An arginine on a helix of the sulfur reduction protein DsrE, from Pseudomonadota, marks the site addressed here, with two acidic antibody side chains and a tyrosine gathered around it. Nothing below comes from a binding experiment: every structure and every effect is a prediction.

The DsrE target sequence: MRLCLLINPTDHWQHAVKYAHQLAMATEDKHQLIGVFFYGTAANIITDSQEQSKWQSLAKTPLYICRTMMDDFKLSDESLEQAFTVIGMAPWIGLMEQADRIVEII

The starting antibody Fv: VH: QVQLVQSGAEVKKPGSSVKVSCKASGGSFRNSGTSWVRQAPGQGLEWMGGIIPIFGSTNYAQKFQGRVTITADESTSTAYMELSSLRSEDTAVYYCARTREGQPFQGFPYWGRGTLVTVSS VL: DIQMTQSPSTLSASVGDRVTITCRASEGIYSQLAWYQQKPGKAPKLLIYKASKLQSGVPSRFSGSRSGTEFTLTISSLQPDDFATYYCQQSVDYPFTFGGGTKVEIK

Predicted starting complex, target first:
């Protein structure tokens, strides 16, 4: 099964991101994670080098940060690990169309 | 090893259409994006649009919207680009280019050799 | 559309020279930039992706760097095989626009 994770926190972004990481680790070997999208305040993962490092262990899973959130929050990609790719909404919507399931994590 | 084989050169009259093919071998056709890029004589590269075959979803540069149709046939691993209402400024080499599987936004490591389309009366 | 402005359009250089080519984006593209080399009558060849990552099989004399929306391709010691036209391309959002190109010629 091809799976996308959409991280769109409604509260503390760290909780949603940490939960999503646990879910990704539990499912990576059973399913193809075609992408994890850090949307909304989840884009703040760019400010947390320890959390970025944990996500790098998912070697087969593409990691995407929303360009619009980077722009809106005036975030710098200076400390962004190479495993993460910044993309716009149009390319991300195209990726989600490839998934059998989209799991939104709030 | 990914290889892209394009259809042969074409000479067309203004107002007609052309359909260029791009057959892929090696790698996953379904999980890689195919883009079409053209280059007029002595000019730079111009992205026209692309398709991700598993979706059939397409994206076109606004300049070509309404005149270009990009399709894919998974059973033959072939992408197509059709350009209608041809004019002399459409004379160019048309390239197909493909992304690496799973990396659709990190440039194009794979290119066809190009198809020359000449539009003249 | 995101416009990519390359400079210079043409440069003349000798074998052994350090060559620097610049590409500027009209808006933030982060690290979503690729560099290509193209020789007459040939398809483009990917050199650098994600602003600074060297494509497999490309000589280490090629490197890419970024400062804000300005991107630089550097050839540390120009070789005879490097006389070509170079293009940048952004891949952050559609359409995936190219720069106008930089032709590197023999001095």
């Amino acid at each position: 099964m091809r799976l996308c994770l959409l991280i769109n926190p409604t509260d503390h972004w760290q909780h949603a991101v940490k939960y999503a990481h646990q879910l990704a680790m539990a499912t990576e070997d059973k399913h193809q994670l075609i992408g994890v999208f850090f949307y909304g305040t989840a884009a703040n993962i760019i400010t947390d080098s320890q959390e970025q490092s944990k996500w790098q262990s998912l070697a087969k899973t593409p990691l995407y940060i929303c360009r619009t959130m980077m722009d809106d929050f005036k975030l710098s990609d200076e400390s962004l690990e190479q495993a993460f790719t910044v993309i716009g909404m149009a390319p991300w919507i195209g990726l989600m169309e490839q998934a059998d399931r989209i799991v939104e994590i709030i | 090893q990914v290889q892209l084989v394009q259809s042969g050169a074409e000479v067309k009259k203004p107002g007609s259409s052309v359909k260029v093919s791009c057959k892929a071998s090696g790698g996953s056709f379904r999980n890689s994006g195919t883009s079409w890029v053209r280059q007029a004589p002595g000019q730079g590269l111009e992205w026209m649009g692309g398709i991700i075959p598993i979706f059939g979803s397409t994206n076109y540069a606004q300049k070509f919207q309404g005149r270009v149709t990009i399709t894919a046939d998974e059973s033959t691993s072939t992408a197509y680009m059709e350009l209608s209402s041809l004019r002399s400024e459409d004379t160019a080499v048309y390239y197909c280019a493909r992304t690496r599987e799973g990396q659709p936004f990190q440039g194009f490591p794979y290119w066809g050799r190009g198809t020359l389309v000449t539009v003249s009366s | 559309d995101i416009q990519m402005t390359q400079s210079p359009s043409t440069l003349s250089a000798s074998v052994g020279d350090r060559v620097t080519i610049t590409c500027r984006a009209s808006e933030g593209i982060y690290s979503q930039l690729a560099w290509y080399q193209q020789k007459p009558g040939k398809a483009p060849k990917l050199l650098i992706y994600k602003a600074s990552k060297l494509q497999s099989g490309v000589p280490s004399r090629f490197s890419g760097s970024r400062s804000g929306t300005e991107f630089t391709l550097t050839i540390s010691s120009l070789q005879p095989d490097d006389f070509a036209t170079y293009y940048c391309q952004q891949s952050v959002d559609y359409p995936f626009t190219f720069g106008g190109g930089t032709k590197v010629e023999i001095k």

Numbering runs sequentially along each chain. Residues labelled VH or VL belong to the antibody, and all others to DsrE. The arginine is Arg67, which forms salt bridges with VL Glu27 and VL Asp93 and lies against VL Tyr30. VH meets a largely nonpolar patch made of Tyr64, Ile87, Pro91 and Leu95. Each trial is built on, and compared with, the best design so far, called the incumbent.

## Trial 1

VH F105V with VL S31W is predicted to diminish binding sharply. In the incumbent, VH Phe105 in CDR-H3 rests against Tyr64, Ile87, Pro91 and Leu95, while VL Ser31 in CDR-L1 hydrogen-bonds to Asp77. The variant cannot be placed reliably on the target. Valine has less reach than phenylalanine and tryptophan puts bulk where a small hydroxyl sat, so either could be responsible.

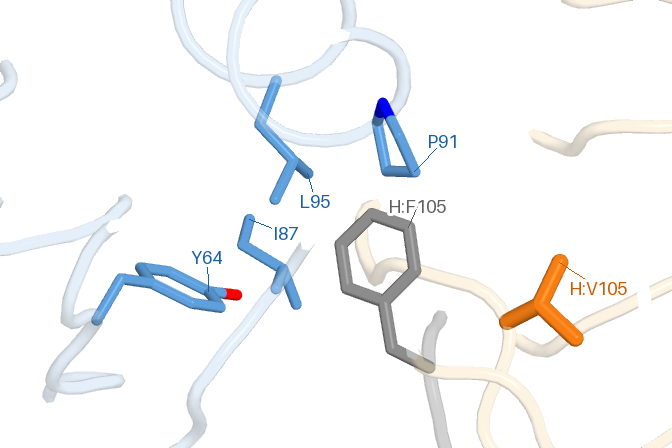
VH F105V beside Tyr64, Ile87, Pro91 and Leu95, with the old side chain in gray, the new one in orange and target residues in blue. These views use one predicted model apiece and draw its polar contacts as dashes; a bond that most other predictions lack is treated as absent in the text.

## Trial 2

For VH I54L and G102Y with VL S31V and V92N, the predicted effect is strongly negative. No dependable binding mode emerges. Originally, VH Ile54 touches Arg2 and Gln98, and VH Gly102 grazes Pro62 and Tyr64. VL Val92 in CDR-L3 nestles against Arg67, Val86 and Ile87, and its backbone hydrogen-bonds to that of Gly88. Making that side chain polar may be costly, as may removing the VL Ser31 hydroxyl, but the causes cannot be separated.

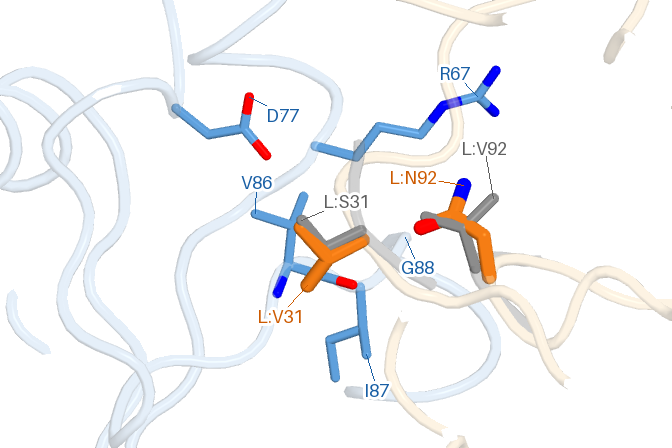
VL V92N and S31V, laid onto the earlier design's pose, with Arg67, Asp77, Val86, Ile87 and Gly88.

## Trial 3

VL Q32E alone is predicted to destabilize the complex severely, leaving its geometry uncertain. VL Gln32 in CDR-L1 only brushes Thr85 and Val86, so its contacts do not explain the drop. Perhaps a negative charge is hard to accommodate where the interface limits access to water.

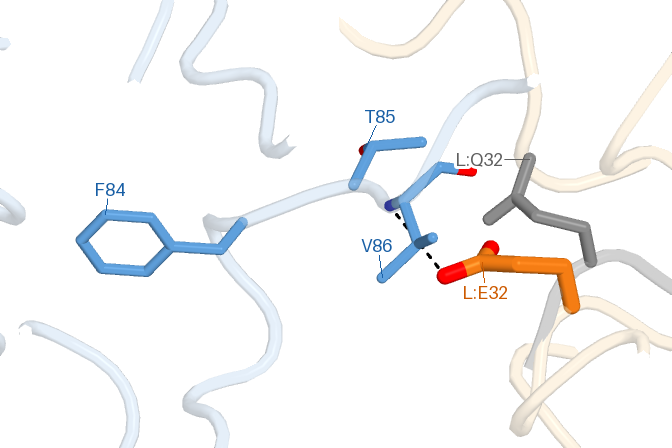
VL Q32E near Phe84, Thr85 and Val86.

## Trial 4

VH F55Y is predicted to boost binding, and the variant becomes the incumbent. The phenylalanine, in CDR-H2, lies against Leu95, Glu97 and Gln98. Tyrosine keeps Leu95 and Gln98, trades Glu97 for Ile34 and adds a hydrogen bond from its backbone to Gln98. Since that bond does not use the new hydroxyl, the benefit may come from a better seating of the loop.

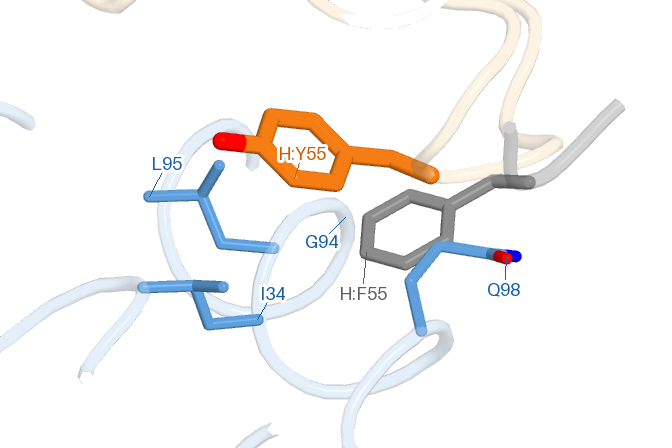
VH F55Y with Ile34, Gly94, Leu95 and Gln98, the old binder laid onto the new pose.

## Trial 5

Combining VH S57R and F105L with VL Q32R and Y94F is predicted to diminish binding greatly. The model finds no convincing placement. Arginines replace VH Ser57, which skims Gly94, and the lightly engaged VL Gln32, and they may be too large there. VH position 105 also loses its ring, while VL Tyr94, which covers Ala90 and Pro91, loses its hydroxyl. No single mutation can be blamed.

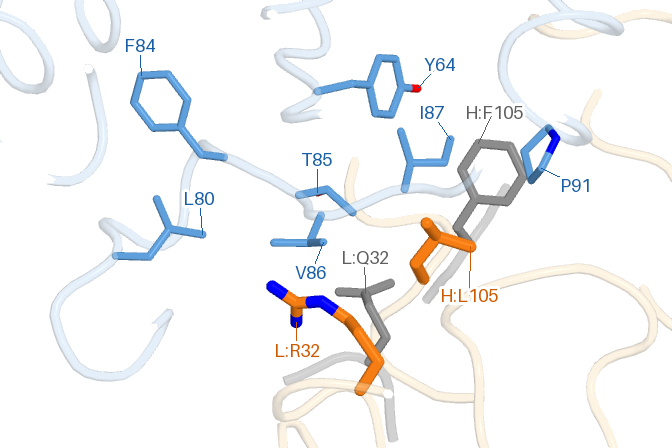
VH F105L and VL Q32R with Tyr64, Leu80, Phe84, Thr85, Val86, Ile87 and Pro91.

## Trial 6

The predicted effect of VH F105D is negative. Aspartate retains the contact with Ile87 but gives up Tyr64, Pro91 and Leu95. VH Tyr55 also leaves Leu95, and new contacts from VH Ile52 and Ile54 around Gly94 and Gln98 do not compensate. A short, charged side chain seems a poor match for this nonpolar patch.

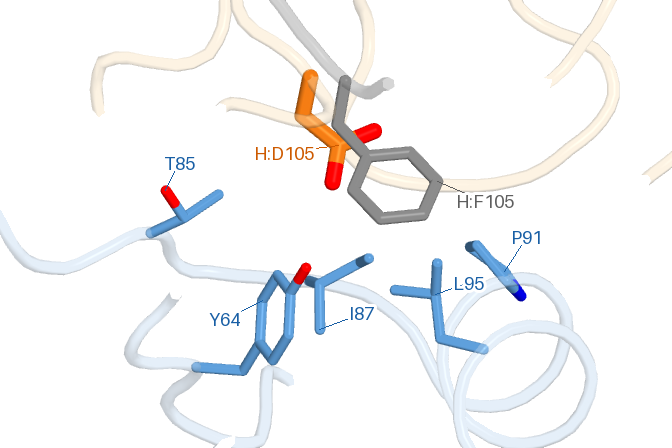
VH F105D with Tyr64, Thr85, Ile87, Pro91 and Leu95.

## Trial 7

Together, VH Y55Q and VL V92P are predicted to destabilize the complex. The glutamine stays against Leu95 and hydrogen-bonds to Tyr64 and the Ile34 backbone, but loses Gln98. The proline preserves the backbone bond to Gly88 without valine's packing against Arg67, Val86 and Ile87. Contacts around Gln82 rearrange, and VH Phe105 slips off Leu95. The new hydrogen bonds apparently cannot repay the lost packing.

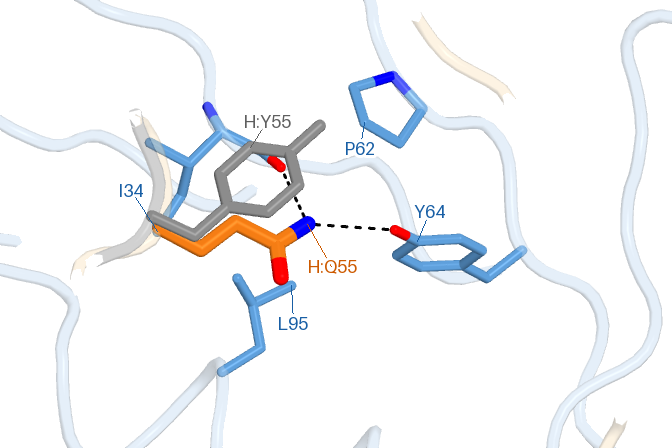
VH Y55Q with Ile34, Pro62, Tyr64 and Leu95, the old binder laid onto the new pose.

## Trial 8

VH S57K plus F105W is predicted to diminish binding by a wide margin. Lysine gains a salt bridge to Glu97, and tryptophan touches the same residues as phenylalanine, so the contacts offer no explanation. Strain from the larger ring or the cost of desolvating the lysine are possibilities.

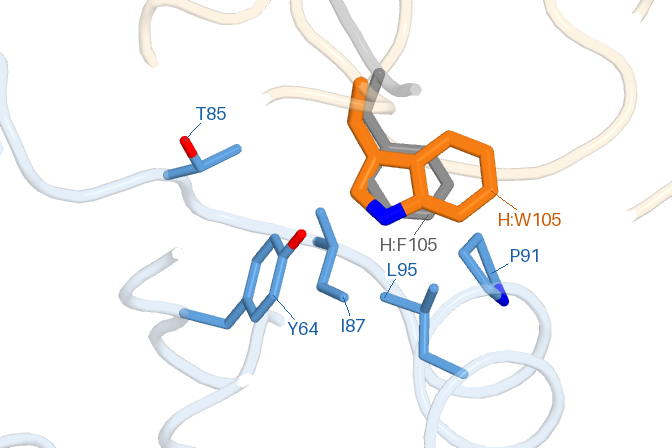
VH F105W with Tyr64, Thr85, Ile87, Pro91 and Leu95.

## Trial 9

VL K50I with V92Y has a large negative predicted effect. The variant settles into no trustworthy pose. VL Lys50 in CDR-L2 hydrogen-bonds to Thr85 and the backbones of Gln82 and Phe84, which an isoleucine side chain cannot do. Tyrosine, meanwhile, may overfill the space that valine occupies beside Val86 and Ile87.

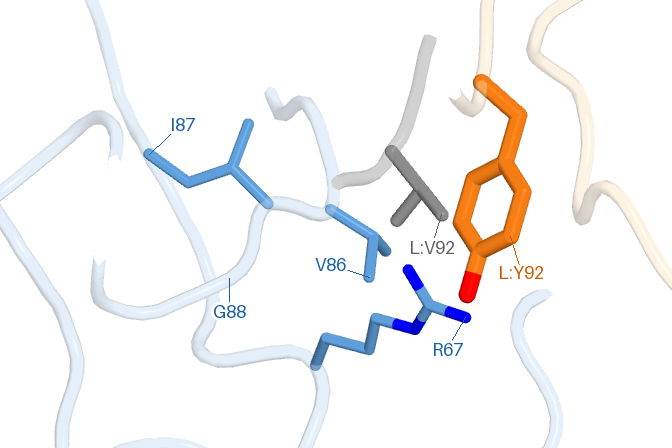
VL V92Y with Arg67, Val86, Ile87 and Gly88.

## Trial 10

Pairing VH F105Y with VL D93N is predicted to diminish binding. Tyrosine keeps Tyr64, Ile87 and Pro91 but loses Leu95. Asparagine, in CDR-L3, gives up the salt bridge to Arg67 and makes only glancing contacts. Both mutations are conservative in shape, yet each removes an interaction that could matter.

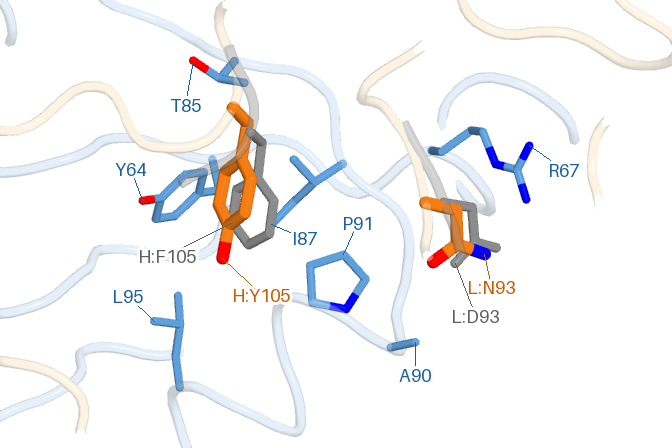
VH F105Y and VL D93N with Tyr64, Arg67, Thr85, Ile87, Ala90, Pro91 and Leu95.

## Trial 11

On its own, VL V92Y is predicted to destabilize the complex heavily. Again the pose is unresolved. This mutation is therefore enough to produce a loss like that in trial 9, which leaves the effect of VL K50I unknown. The spot between Arg67, Val86 and Ile87 probably has no room for an aromatic ring.

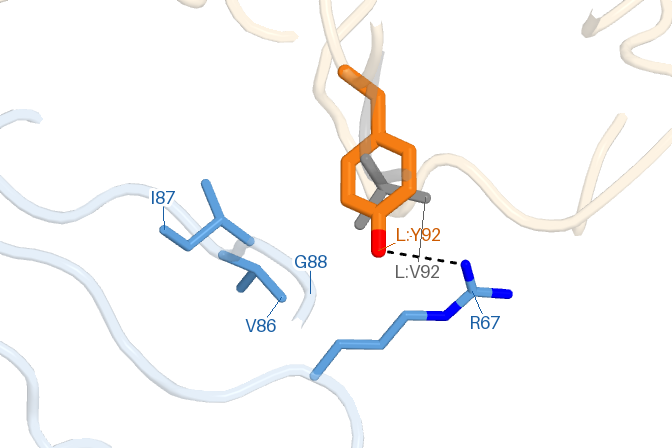
VL V92Y alone, with Arg67, Val86, Ile87 and Gly88.

## Trial 12

VL Y94A leaves predicted binding essentially unchanged, and the incumbent stays. Alanine hardly reaches Ala90 and Pro91, which the tyrosine covers. However, VL Asp93 gains a hydrogen bond to the Ala90 backbone and VL Phe96 meets Pro91, so neighbours appear to make up for the missing ring.

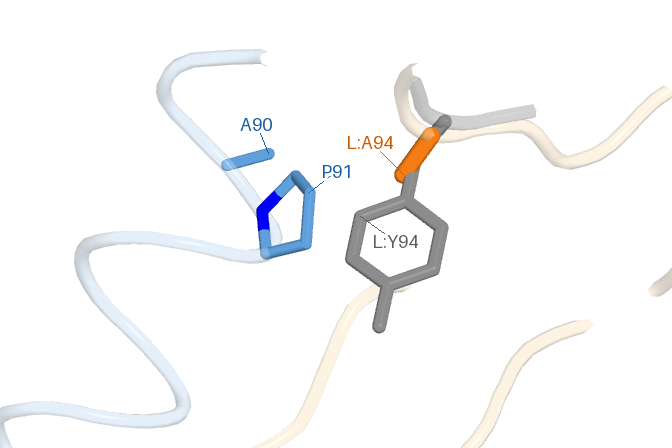
VL Y94A beside Ala90 and Pro91.

## Trial 13

VH S57A with G102R is predicted to stabilize the complex, and both mutations enter the incumbent. Where serine skims Gly94, alanine sits against Gln98. The arginine in CDR-H3 lightly touches Lys60 as well as Pro62, which glycine already grazes. The alanine's contact is the more visible gain, but neither mutation is tested alone.

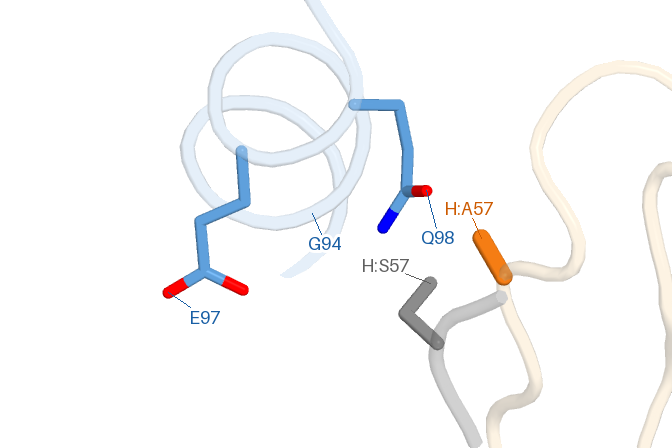
VH S57A with Gly94, Glu97 and Gln98.

## Trial 14

The predicted effect of VH R102Q and F105S with VL G28Y and D93I is steeply negative. No reliable complex is modelled. Besides changing the loosely engaged VH Arg102, the set strips the ring from VH position 105 and disturbs two partners of Arg67: VL Asp93 with its salt bridge, and VL Gly28 with its backbone hydrogen bond. Any of these could contribute.

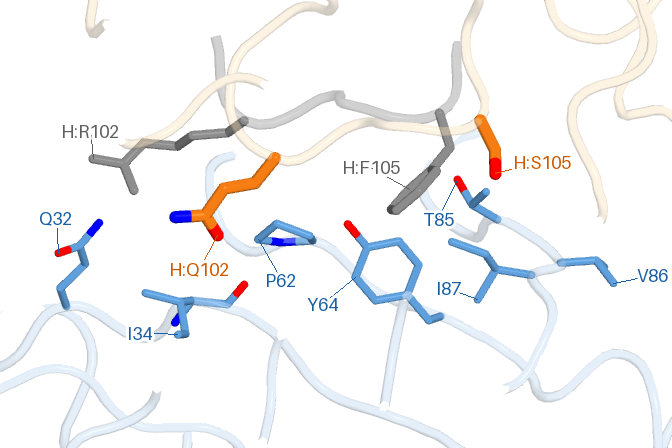
VH F105S and R102Q with target residues Gln32, Ile34, Pro62, Tyr64, Thr85, Val86 and Ile87.

## Trial 15

VH Q103P with VL Y49T, K53Y and Y94F is predicted to boost binding, and the whole set is kept. VH Gln103 has no steady contact, whereas proline fits against Lys60, Thr61 and Pro62 and may stiffen CDR-H3. The VL replacements keep their predecessors' partners: framework Thr49 brushes Gln82, Tyr53 leans on it, and Phe94 covers Ala90 and Pro91.

Elsewhere, VH Phe105 shifts from Tyr64 and Ile87 to Pro62, VH Tyr55 leaves Ile34, and VL Gln32 closes on Val86. VH Arg30 comes near the like-charged Arg2. The proline is a plausible source of the gain, though it is not isolated.

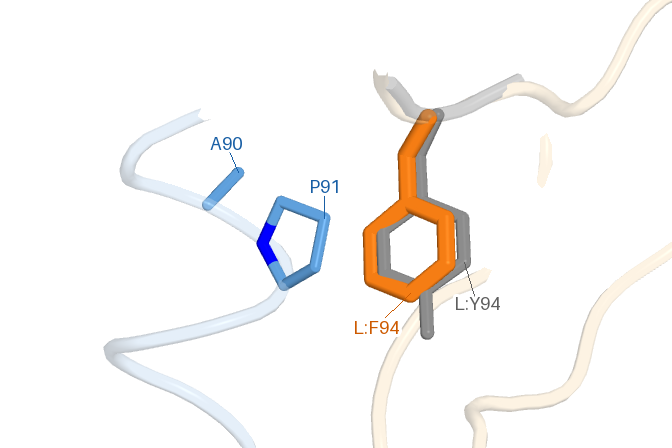
VL Y94F beside Ala90 and Pro91.

## The resulting design

The best design overall is the one from trial 15: VH: QVQLVQSGAEVKKPGSSVKVSCKASGGSFRNSGTSWVRQAPGQGLEWMGGIIPIYGATNYAQKFQGRVTITADESTSTAYMELSSLRSEDTAVYYCARTRERPPFQGFPYWGRGTLVTVSS VL: DIQMTQSPSTLSASVGDRVTITCRASEGIYSQLAWYQQKPGKAPKLLITKASYLQSGVPSRFSGSRSGTEFTLTISSLQPDDFATYYCQQSVDFPFTFGGGTKVEIK

It carries VH F55Y, S57A, G102R and Q103P, and VL Y49T, K53Y and Y94F. Its interface is modelled with confidence, and its predicted binding is far better than that of the starting Fv.

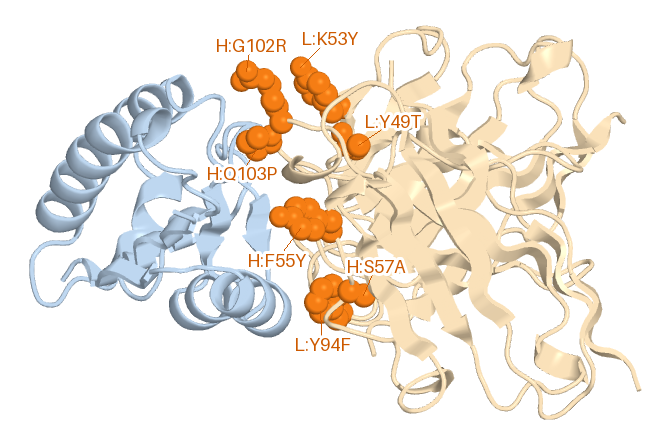
The whole final complex, with the target in pale blue, the binder in pale orange and side chains that differ from the start as orange spheres.

## What DsrE wants from a binder

The predictions favor keeping the VL network intact. Arg67 takes the acids VL Glu27 and Asp93 and the backbone of VL Gly28, while VL Tyr30 lies against it and hydrogen-bonds to Asp71. Asp77 pairs with VL Ser31 and Arg66, and VL Lys50 donates hydrogen bonds to the backbone around Phe84. These contacts persist, although none is tested by a single mutation. VL position 92 favors a compact, nonpolar valine and position 32 a neutral glutamine, while position 94 tolerates losing its ring.

In VH, the predictions favor tyrosine at 55 and phenylalanine at 105. Every variant replacing the latter fares worse, though only aspartate is tried alone. Alanine at 57, arginine at 102 and proline at 103 are favored as parts of combinations. The changes to avoid most clearly are a bulky ring at VL 92 and a negative charge at VL 32 or VH 105.